Client: The target is XylDLEGF operon transcriptional activator 2, from Pseudomonas. Its sequence: MSMTLVAEHYTKIIATKLLETLSSNVSRKGFVEGNPCFERVVQFIEENVKRSISLEQLAELALMSPRSLYTMFEKHTGTTPMNYIRNRKLECVRACLSNPTTNIRSITEVALDYGFLHLGRFAEKYRSTFGELPSDTLSLHKMKCIDSRESSLSSLF
The binder is an 88-residue miniprotein. Its starting sequence: SKDEIDIVGYYAFYNKKNETVHLFIKVKNKKASKKEKKKYRKEIIEKLREAAGIEIPIFLFYTYGKGPFISLTLNKEDLKKVLKKVEQ

Predicted starting complex, target first:
């Protein structure tokens, strides 16, 4: 049996264990059956998280109209496809800034790696998503490592 | 108890190509102030991180009239650590 099949069986166990900390009734709710179209789209997003992803690409991949794609994403995630993608990119940036072993060259460089071209808009979206600025996240984990480029960026955030 | 989160449903799947687990959780909608939402977010994140045994990023969405929706993704390295914890 492949490691992939083992991991698939463990997915239900992992989900149940994590959710039991939130609610005592999780085992009664059951694991909801998958949606192959949604899974295919999420897999594509993960494979391409550092690249530009268009609504048209997702609609073609899913063999859906844009409207059906929006409905599917709202049902599963509570948000739109493009907002979901942006939040996934923001999460990846935050993971880079939060990792104490990561040599962060600058907040600007990490944001650009994930396709955030307007740094002011990036900082606003980051703050609205995580409740803190990118510089705040970095200062908690990299306080001893400040260069002149990061000093300049700190004055902007 | 009053600390419990009322889960409406959840969905999880394994992405074979990059070996990640995606988990999406719908929680029963409750009216909440900005302060209450911030506290609730903190409680959910802390409980999930404690259960996972690692620091993981967790998104929590409040769509107007719906929510909160929670999503998290366990990458390959996260998955290794969580599986160790779950197997104990």
């Amino acid at each position: 049996m492949s490691m992939t099949l083992v991991a698939e069986h463990y997915t239900k166990i992992i989900a149940t264990k994590l959710l039991e900390t939130l609610s005592s009734n999780v085992s009664r709710k059951g694991f909801v059956e998958g949606n192959p179209c949604f899974e295919r789209v999420v897999q594509f997003i993960e494979e391409n998280v550092k690249r530009s992803i268009s609504l048209e690409q997702l609609a073609e991949l899913a063999l859906m109209s844009p409207r059906s794609l929006y409905t599917m994403f709202e049902k599963h995630t509570g948000t739109t496809p493009m907002n979901y993608i942006r939040n996934r990119k923001l999460e990846c940036v935050r993971a880079c800034l939060s990792n104490p072993t990561t040599n962060i060259r600058s907040i600007t460089e990490v944001a650009l790696d994930y396709g955030f071209l307007h740094l002011g808009r990036f900082a606003e979206k980051y703050r609205s998503t995580f409740g803190e600025l990118p510089s705040d996240t970095l200062s908690l984990h990299k306080m001893k490592c400040i260069d002149s480029r990061e000093s300049s960026l700190s004055s902007l955030f | 108890s009053k600390d419990e989160i009322d889960i409406v449903g959840y969905y999880a799947f394994y992405n074979k190509k990059n070996e990640t687990v995606h988990l999406f959780i719908k929680v029963k909608n409750k009216k909440a102030s900005k302060k209450e939402k911030k506290k609730y977010r903190k409680e959910i994140i802390e409980k999930l991180r404690e259960a996972a045994g690692i620091e993981i990023p967790i998104f929590l969405f409040y769509t107007y009239g719906k929510g909160p929706f929670i999503s998290l993704t366990l990458n390959k390295e996260d998955l290794k650590k969580v599986l160790k914890k779950v197997e104990q």
Nothing here has been measured: the structures and the binding effects alike are computed predictions. The first mutant combines I5T, I7L and V82G. In the binder, I5 is in a loop, packing on the target's L22 and pairing backbone to backbone with it, with another backbone hydrogen bond to S23. I7, on the first strand, packs on L19, L22 and S23, and V82, on the second helix, on I14. What's the predicted verdict on I5T, I7L and V82G?

Consultant: Unfavourable, with far weaker binding predicted. The running best stays as the starting design. The model no longer settles on a reliable pose, so there are no new contacts to read. A likely factor is lost greasy surface, since threonine is more polar than isoleucine and glycine has no side chain to offer I14. The three mutations can't be separated.

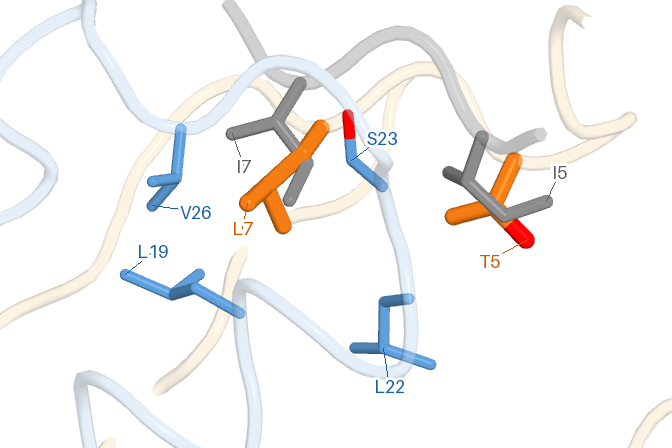
I5T and I7L near the target's L19, L22, S23 and V26, with the old side chains in gray, the new ones in orange and the target's residues in blue. The close-ups each come from a single predicted structure, whose polar contacts are dashed; the text follows the consensus of the predictions, so the two can differ.

Client: Next, I7P, K17A and V82N together. I7 and V82 have the contacts just described, and K17, in a binder loop, packs on the target's E47. Would this mutant tighten or loosen the predicted grip on the target?

Consultant: Loosen it, by a wide margin, so the running best is unchanged. Again the predicted complex has no dependable pose. Proline can't donate a backbone hydrogen bond and tends to disrupt strands, which may be part of the trouble at position 7. Asparagine is also a polar replacement for a valine that faces isoleucine. Which mutation matters most is unknown.

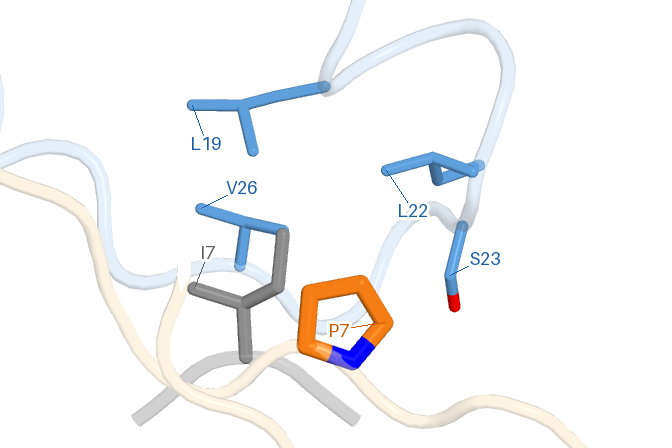
I7P near the target's L19, L22, S23 and V26.

Client: Then N15P with L83E. The binder's N15 is in a loop against the target's Q43. L83, on the second helix, packs on the target's Y10 and I14. Is the N15P and L83E variant worth pursuing for binding?

Consultant: No, it's predicted to bind worse, and the running best stands. Yet P15 still packs on Q43, and E83 keeps both its neighbours while adding a hydrogen bond to the target's Y10. Elsewhere, the binder's Y10 gains a hydrogen bond to T16, L79 reaches I14, and Y11 loses its bond to the backbone of N35. These contacts don't clearly explain the drop.

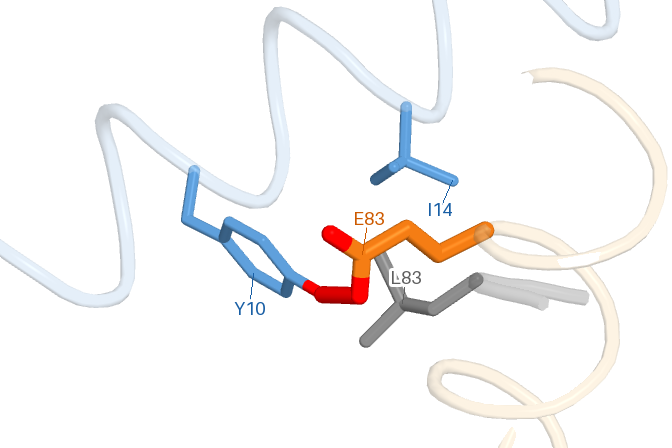
L83E near the target's Y10 and I14, with the old binder laid onto the new pose.

Client: Now Y11F, F69L and L83F. The binder's Y11, on the first strand, packs on the target's V32, E33, G34, F38, E39 and H76, with hydrogen bonds to E39 and to the backbone of N35. F69, on the fourth strand, packs on T77 and G78, and L83 on Y10 and I14. Tighter or looser predicted binding after these three?

Consultant: Looser, so none is carried forward. F11 keeps only F38 and E39, L69 keeps T77 but not G78, and F83 holds both of its old partners. Phenylalanine has no hydroxyl, so the loss of both hydrogen bonds at position 11 probably contributes, though three mutations came together.

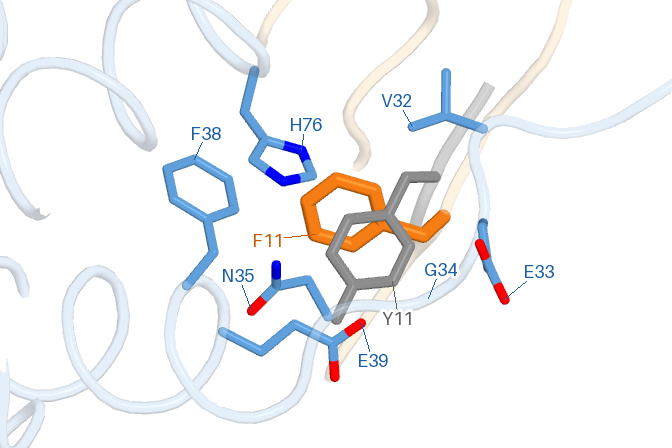
Y11F near the target's V32, E33, G34, N35, F38, E39 and H76.

Client: Consider Y10D, Y11I and N15Y. The binder's Y10 neighbours Y11 on the first strand and packs on the target's A15, L19, G30 and F31. Y11 and N15 have the contacts already given. What's the predicted verdict on Y10D, Y11I and N15Y?

Consultant: Unfavourable, with far weaker binding predicted, and the running best doesn't change. The model finds no trustworthy pose, so the new side chains can't be assigned partners. Aspartate would put a negative charge where a large aromatic ring met A15, L19 and F31, which plausibly hurts. The contributions of Y11I and N15Y remain unknown.

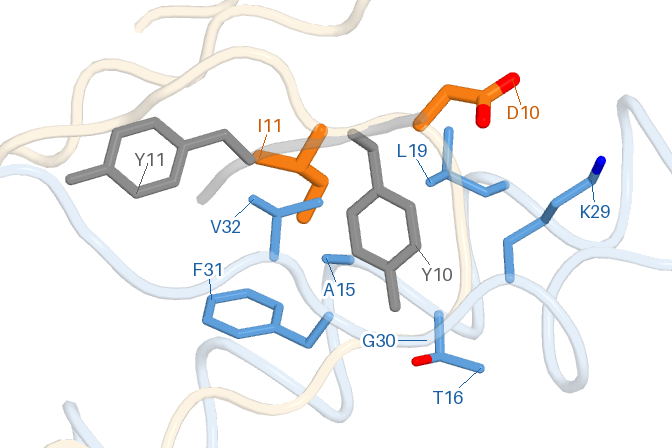
Y10D and Y11I near the target's A15, T16, L19, K29, G30, F31 and V32, with the variant laid onto the earlier design's pose.

Client: N15P returns, this time with S71R. N15 packs on the target's Q43. S71, on the binder's fourth strand, has no steady contact with the target. Would N15P and S71R tighten or loosen the predicted grip?

Consultant: Tighten it, by a wide margin. This mutant becomes the running best, carrying both mutations forward. R71 forms a salt bridge with the target's E91 and packs on Y84, although it also sits near R88, a like charge. P15 now packs on E46. Y14 gains a hydrogen bond to T11, I7 reaches V26 and F13 reaches Q43, while Y11 gives up E33, H76 and the backbone of N35. The new opposite-charge pair is the likeliest help, but the two mutations weren't separated.

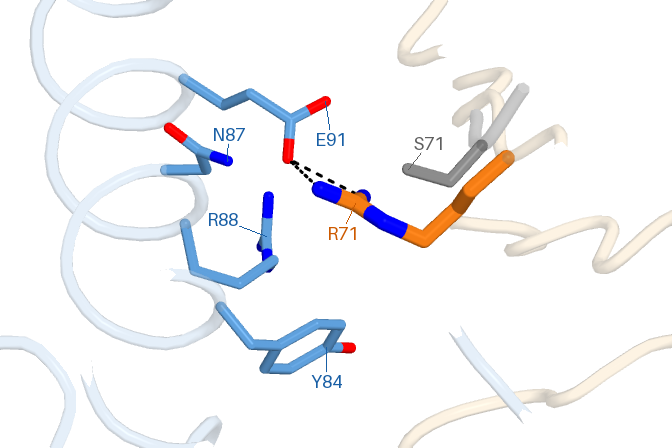
S71R near the target's Y84, N87, R88 and E91.

Client: From that design, try D3N, A52G and Y64K. D3, in a loop, has no steady target contact. A52, on the first helix, only grazes the target's L18, and Y64, in another loop, only grazes E74. Is this variant worth pursuing for binding?

Consultant: No, it's predicted to bind far worse, and the running best holds. The pose is no longer reliable. Lysine at 64 might have been expected to attract E74, but that isn't enough here. Glycine tends to loosen helices, so A52G may contribute; the old contacts alone don't account for so large a loss.

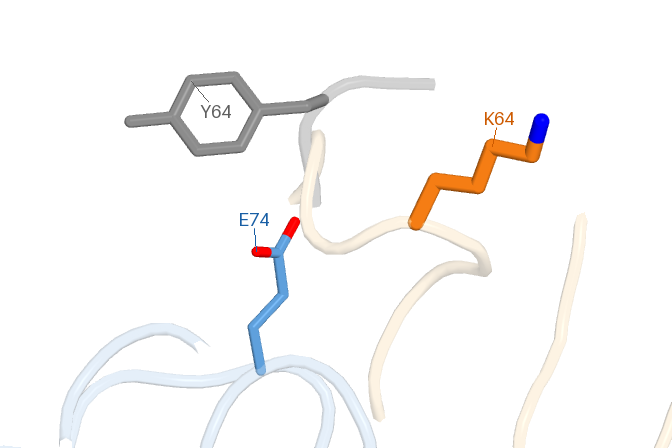
Y64K near the target's E74, with the variant laid onto the earlier design's pose.

Client: Next come A51S, F59M and L79K. A51, on the first helix, packs on the target's T21. F59, on the third strand, packs on N87, E91 and T129. L79, on the second helix, packs on A7 and I14. Tighter or looser predicted binding?

Consultant: Much looser, and the running best stays put. S51 keeps T21, and M59 keeps its partners and adds F130. K79 retains I14 but loses A7. The binder's I7 also leaves V26, K16 loses a backbone hydrogen bond to Q43, and N18 loses one to E46, while D6 gains one to N25. Swapping greasy leucine for charged lysine may be part of the cost, but the mutations are not isolated.

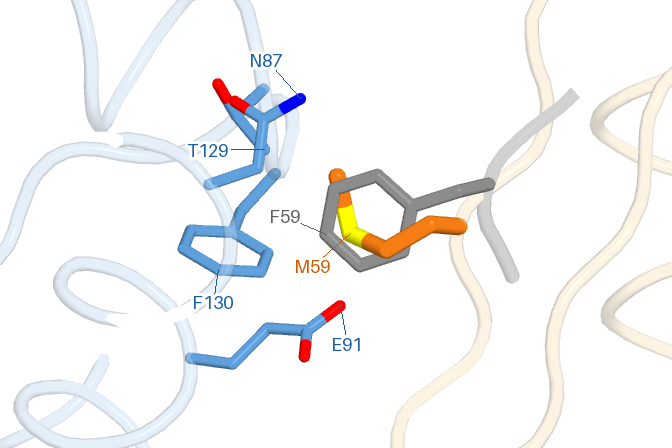
F59M near the target's N87, E91, T129 and F130.

Client: Now I25F, K66I and L79F. I25, on the second strand, packs on the target's L19. K66, in a loop, has no steady contact, and L79 packs on A7 and I14. What's the predicted verdict on I25F, K66I and L79F?

Consultant: Unfavourable, with far weaker binding predicted, so the running best remains. F25 actually spreads over A15, L18 and L19, and F79 over Y10, T11 and I14. I66 still finds no steady partner. Meanwhile I7 loses S23 and V26, and I44 loses L22. Larger rings may have displaced neighbouring contacts, but that is only an inference.

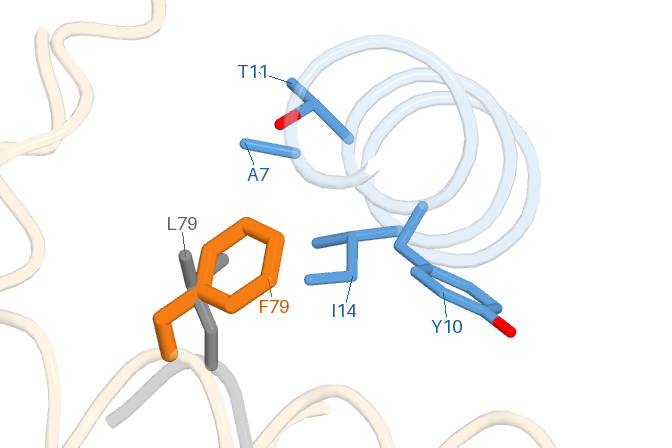
L79F near the target's A7, Y10, T11 and I14, with the old binder laid onto the new pose.

Client: What about E19K, K76Y and L83I? E19, in a loop, and K76, on the second helix, both pack on the target's M3. L83 packs on Y10 and I14. Would they tighten or loosen the predicted grip?

Consultant: Loosen it, by a wide margin; nothing is carried forward. K19 loses M3, Y76 keeps it, and I83 keeps both old partners. Farther off, I7 loses L19, Y14 loses its hydrogen bond to T11, and F61 loses G78. The direct swaps don't explain the size of the drop.

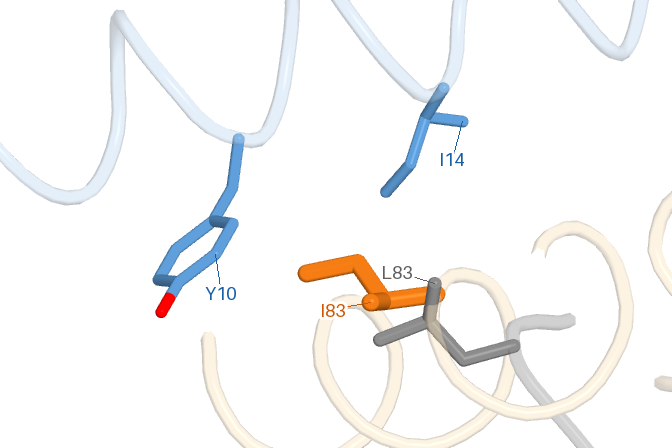
L83I near the target's Y10 and I14.

Client: Y64K comes back, paired with F69Y. Y64 grazes the target's E74, while F69 packs on K75, T77 and G78 in the running best. Is the Y64K and F69Y variant worth pursuing for binding?

Consultant: No, it's predicted to bind far worse, and the running best is kept. K64 makes no steady contact, even with acidic E74 nearby. Y69 holds T77 and G78 but loses K75. I7 also loses V26, F13 loses Q43 and F61 loses G78. The added hydroxyl makes position 69 more polar, a possible cost, though the pair can't be untangled.

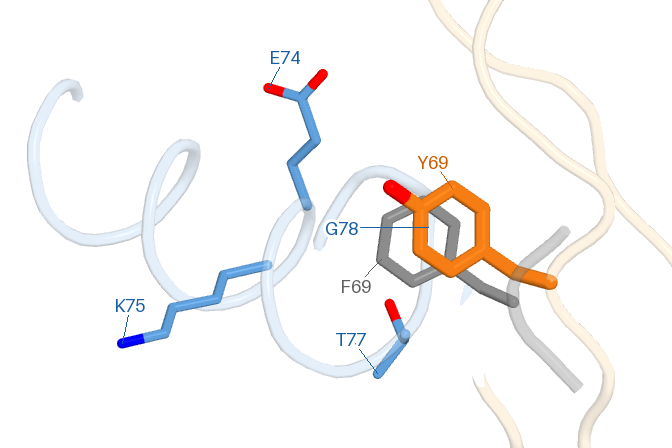
F69Y near the target's E74, K75, T77 and G78.

Client: Then Y10H and L23I. The binder's Y10 packs on the target's A15, L19 and F31 and pairs backbone to backbone with V32. L23, on the second strand, packs on T11 and A15. Tighter or looser predicted binding?

Consultant: Looser, and the running best is unchanged. H10 keeps L19 and F31 and gains G30, but loses A15 and the backbone pairing with V32. I23 keeps A15 and drops T11. D6 gains a hydrogen bond to N25 and F59 gains F130, while Y14 loses its bond to T11 and F69 loses K75. Histidine is smaller and more polar than tyrosine, which probably suits this greasy patch less well.

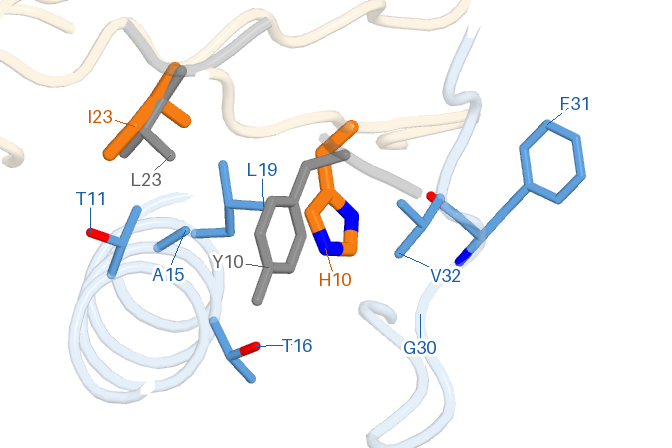
Y10H and L23I near the target's T11, A15, T16, L19, G30, F31 and V32.

Client: Next, E19D, H22F and F24N. E19 packs on the target's M3. H22, on the second strand, packs on R88, and F24, on the same strand, packs on F38, T77 and Y84. What's the predicted verdict on E19D, H22F and F24N?

Consultant: Unfavourable, with far weaker binding predicted, leaving the running best in place. D19 loses M3. F22 keeps R88 and adds E46, but N24 has no steady target contact at all. Small, polar asparagine is a poor stand-in for a ring between F38 and Y84, so F24N is a plausible main cost, though not an isolated one.

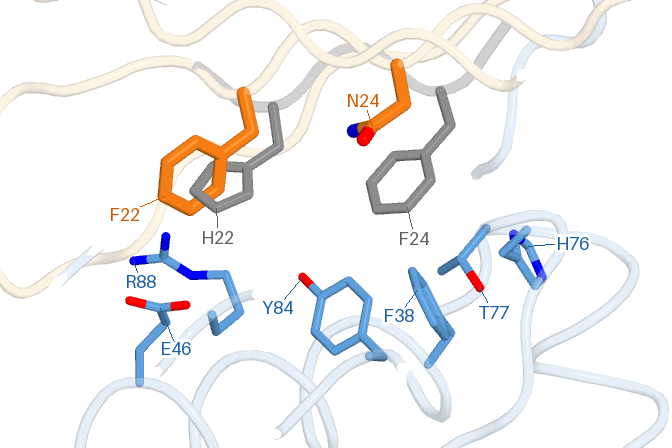
H22F and F24N near the target's F38, E46, H76, T77, Y84 and R88.

Client: Now D6W with E19L. D6, in a loop, forms a salt bridge with the target's K29, and E19 packs on M3. Would D6W and E19L tighten or loosen the predicted grip?

Consultant: Loosen it, by a wide margin, so neither is adopted. The model can't place this mutant reliably. Tryptophan is uncharged and can't replace the salt bridge to K29, which is one likely reason; the share due to E19L is unknown.

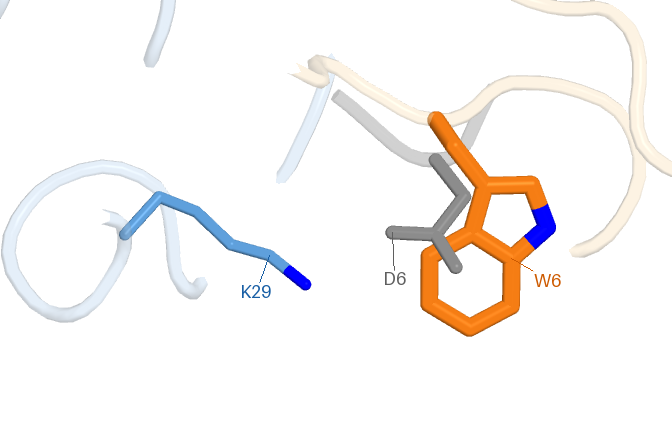
D6W near the target's K29, with the variant laid onto the earlier design's pose.

Client: Try Y14H and I25V. Y14, in a loop, packs on the target's A7, E8 and T11 and hydrogen-bonds to T11. I25 packs on L19. Is the Y14H and I25V variant worth pursuing for binding?

Consultant: No, it's predicted to bind far worse, and the running best stays. H14 keeps E8, T11 and the hydrogen bond, losing only A7, and V25 keeps L19. Around Q43, P15 gains a backbone hydrogen bond as K16 loses one. N18 also loses E46, and F69 loses K75. Such modest changes don't explain so large a drop.

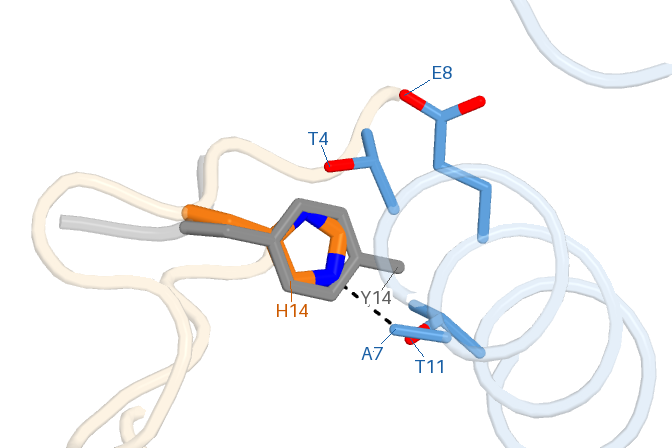
Y14H near the target's T4, A7, E8 and T11.

Client: Position 14 again: Y14F, with L83E and E87L. Y14 has the contacts just listed, L83 packs on the target's Y10 and I14, and E87, on the second helix, has no steady contact. Tighter or looser predicted binding?

Consultant: Tighter. All three mutations join N15P and S71R in the new running best. F14 gives up A7 and the hydrogen bond to T11 but still packs on E8 and T11, and adds K12. E83 keeps Y10 and I14 and gains a hydrogen bond to Y10. L87 now packs on I14 and K17, and greasy leucine beside I14 is a likely gain. No single mutation can claim the credit.

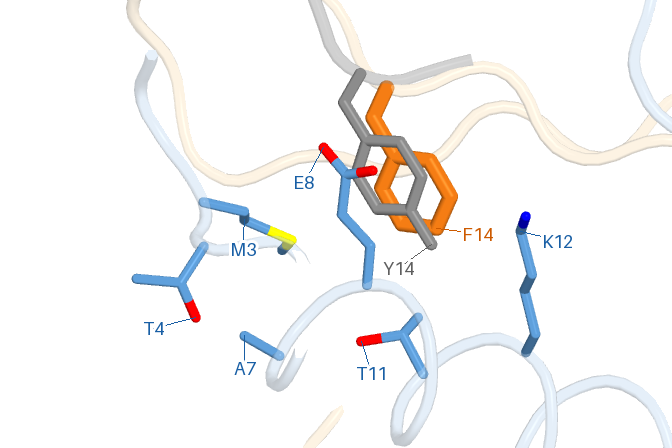
Y14F near the target's M3, T4, A7, E8, T11 and K12.

Client: From there, A12L, F14R and L23Y. A12, on the first strand, packs on the target's F31. F14 packs on E8, T11 and K12, and L23 packs on A15. What's the predicted verdict on A12L, F14R and L23Y?

Consultant: Unfavourable, with weaker binding predicted, so the running best stands. L12 gains T11 and K12 while keeping F31, and Y23 keeps A15 and adds a hydrogen bond to the backbone of T11. R14, however, only grazes A7 and T11. Trading an aromatic ring for a positive charge near K12 may outweigh the gains, though the mutations came as a set.

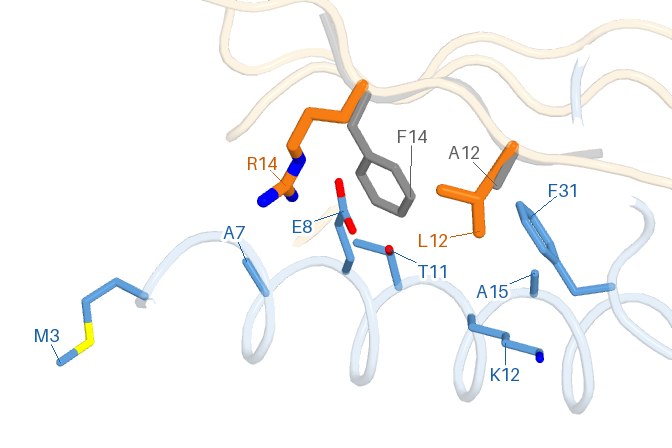
A12L and F14R near the target's M3, A7, E8, T11, K12, A15 and F31.

Client: So which design ends up best?

Consultant: The starting design plus Y14F, N15P, S71R, L83E and E87L, predicted to bind far better than the start. Its sequence: SKDEIDIVGYYAFFPKKNETVHLFIKVKNKKASKKEKKKYRKEIIEKLREAAGIEIPIFLFYTYGKGPFIRLTLNKEDLKKVEKKVLQ

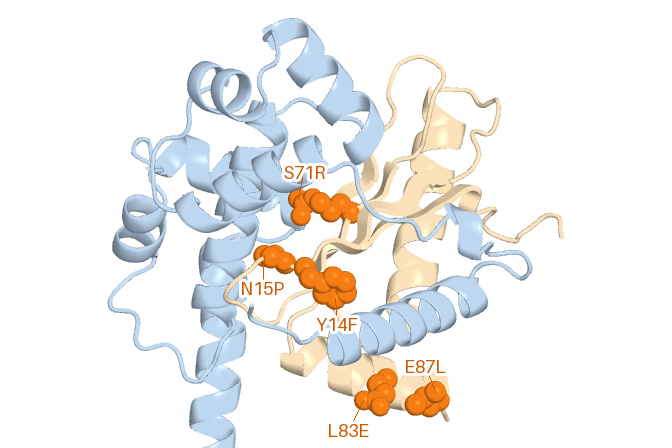
The whole final complex, with the target in pale blue, the binder in pale orange and the side chains that differ from the start as orange spheres.

Client: What does this target want from a binder?

Consultant: The predictions favor a greasy, partly aromatic face with a few well-placed charges. On the first strand, I7 meets S23 and V26, while Y10 covers L19, V26, G30 and F31. Aspartate and histidine at 10, and proline at 7, all appear in losing sets. Y11 is best left as tyrosine, since phenylalanine and isoleucine both came with losses. F24 fills the space by F38, T77 and Y84, where a small polar residue looks unsuitable. F59 and F69 also look worth keeping.

On the second helix, the predictions favor greasy residues at 79, 82 and 87 facing T11, I14, L18 and K17, though a larger ring at 79 came with a loss. Glutamate at 83 can bond to the target's Y10, but it appears in both a losing pair and a winning set, so its value seems to depend on context. Position 14 favors phenylalanine over the histidine and arginine tried.

For charge, the predictions favor arginine at 71 beside E91 and aspartate at 6 beside K29. Avoid putting charge or small polar groups against the greasy patches, and don't count on extra contacts alone: several mutants gained them and were still predicted to bind worse. Most mutations were tested in combination, so these remain leads rather than settled rules.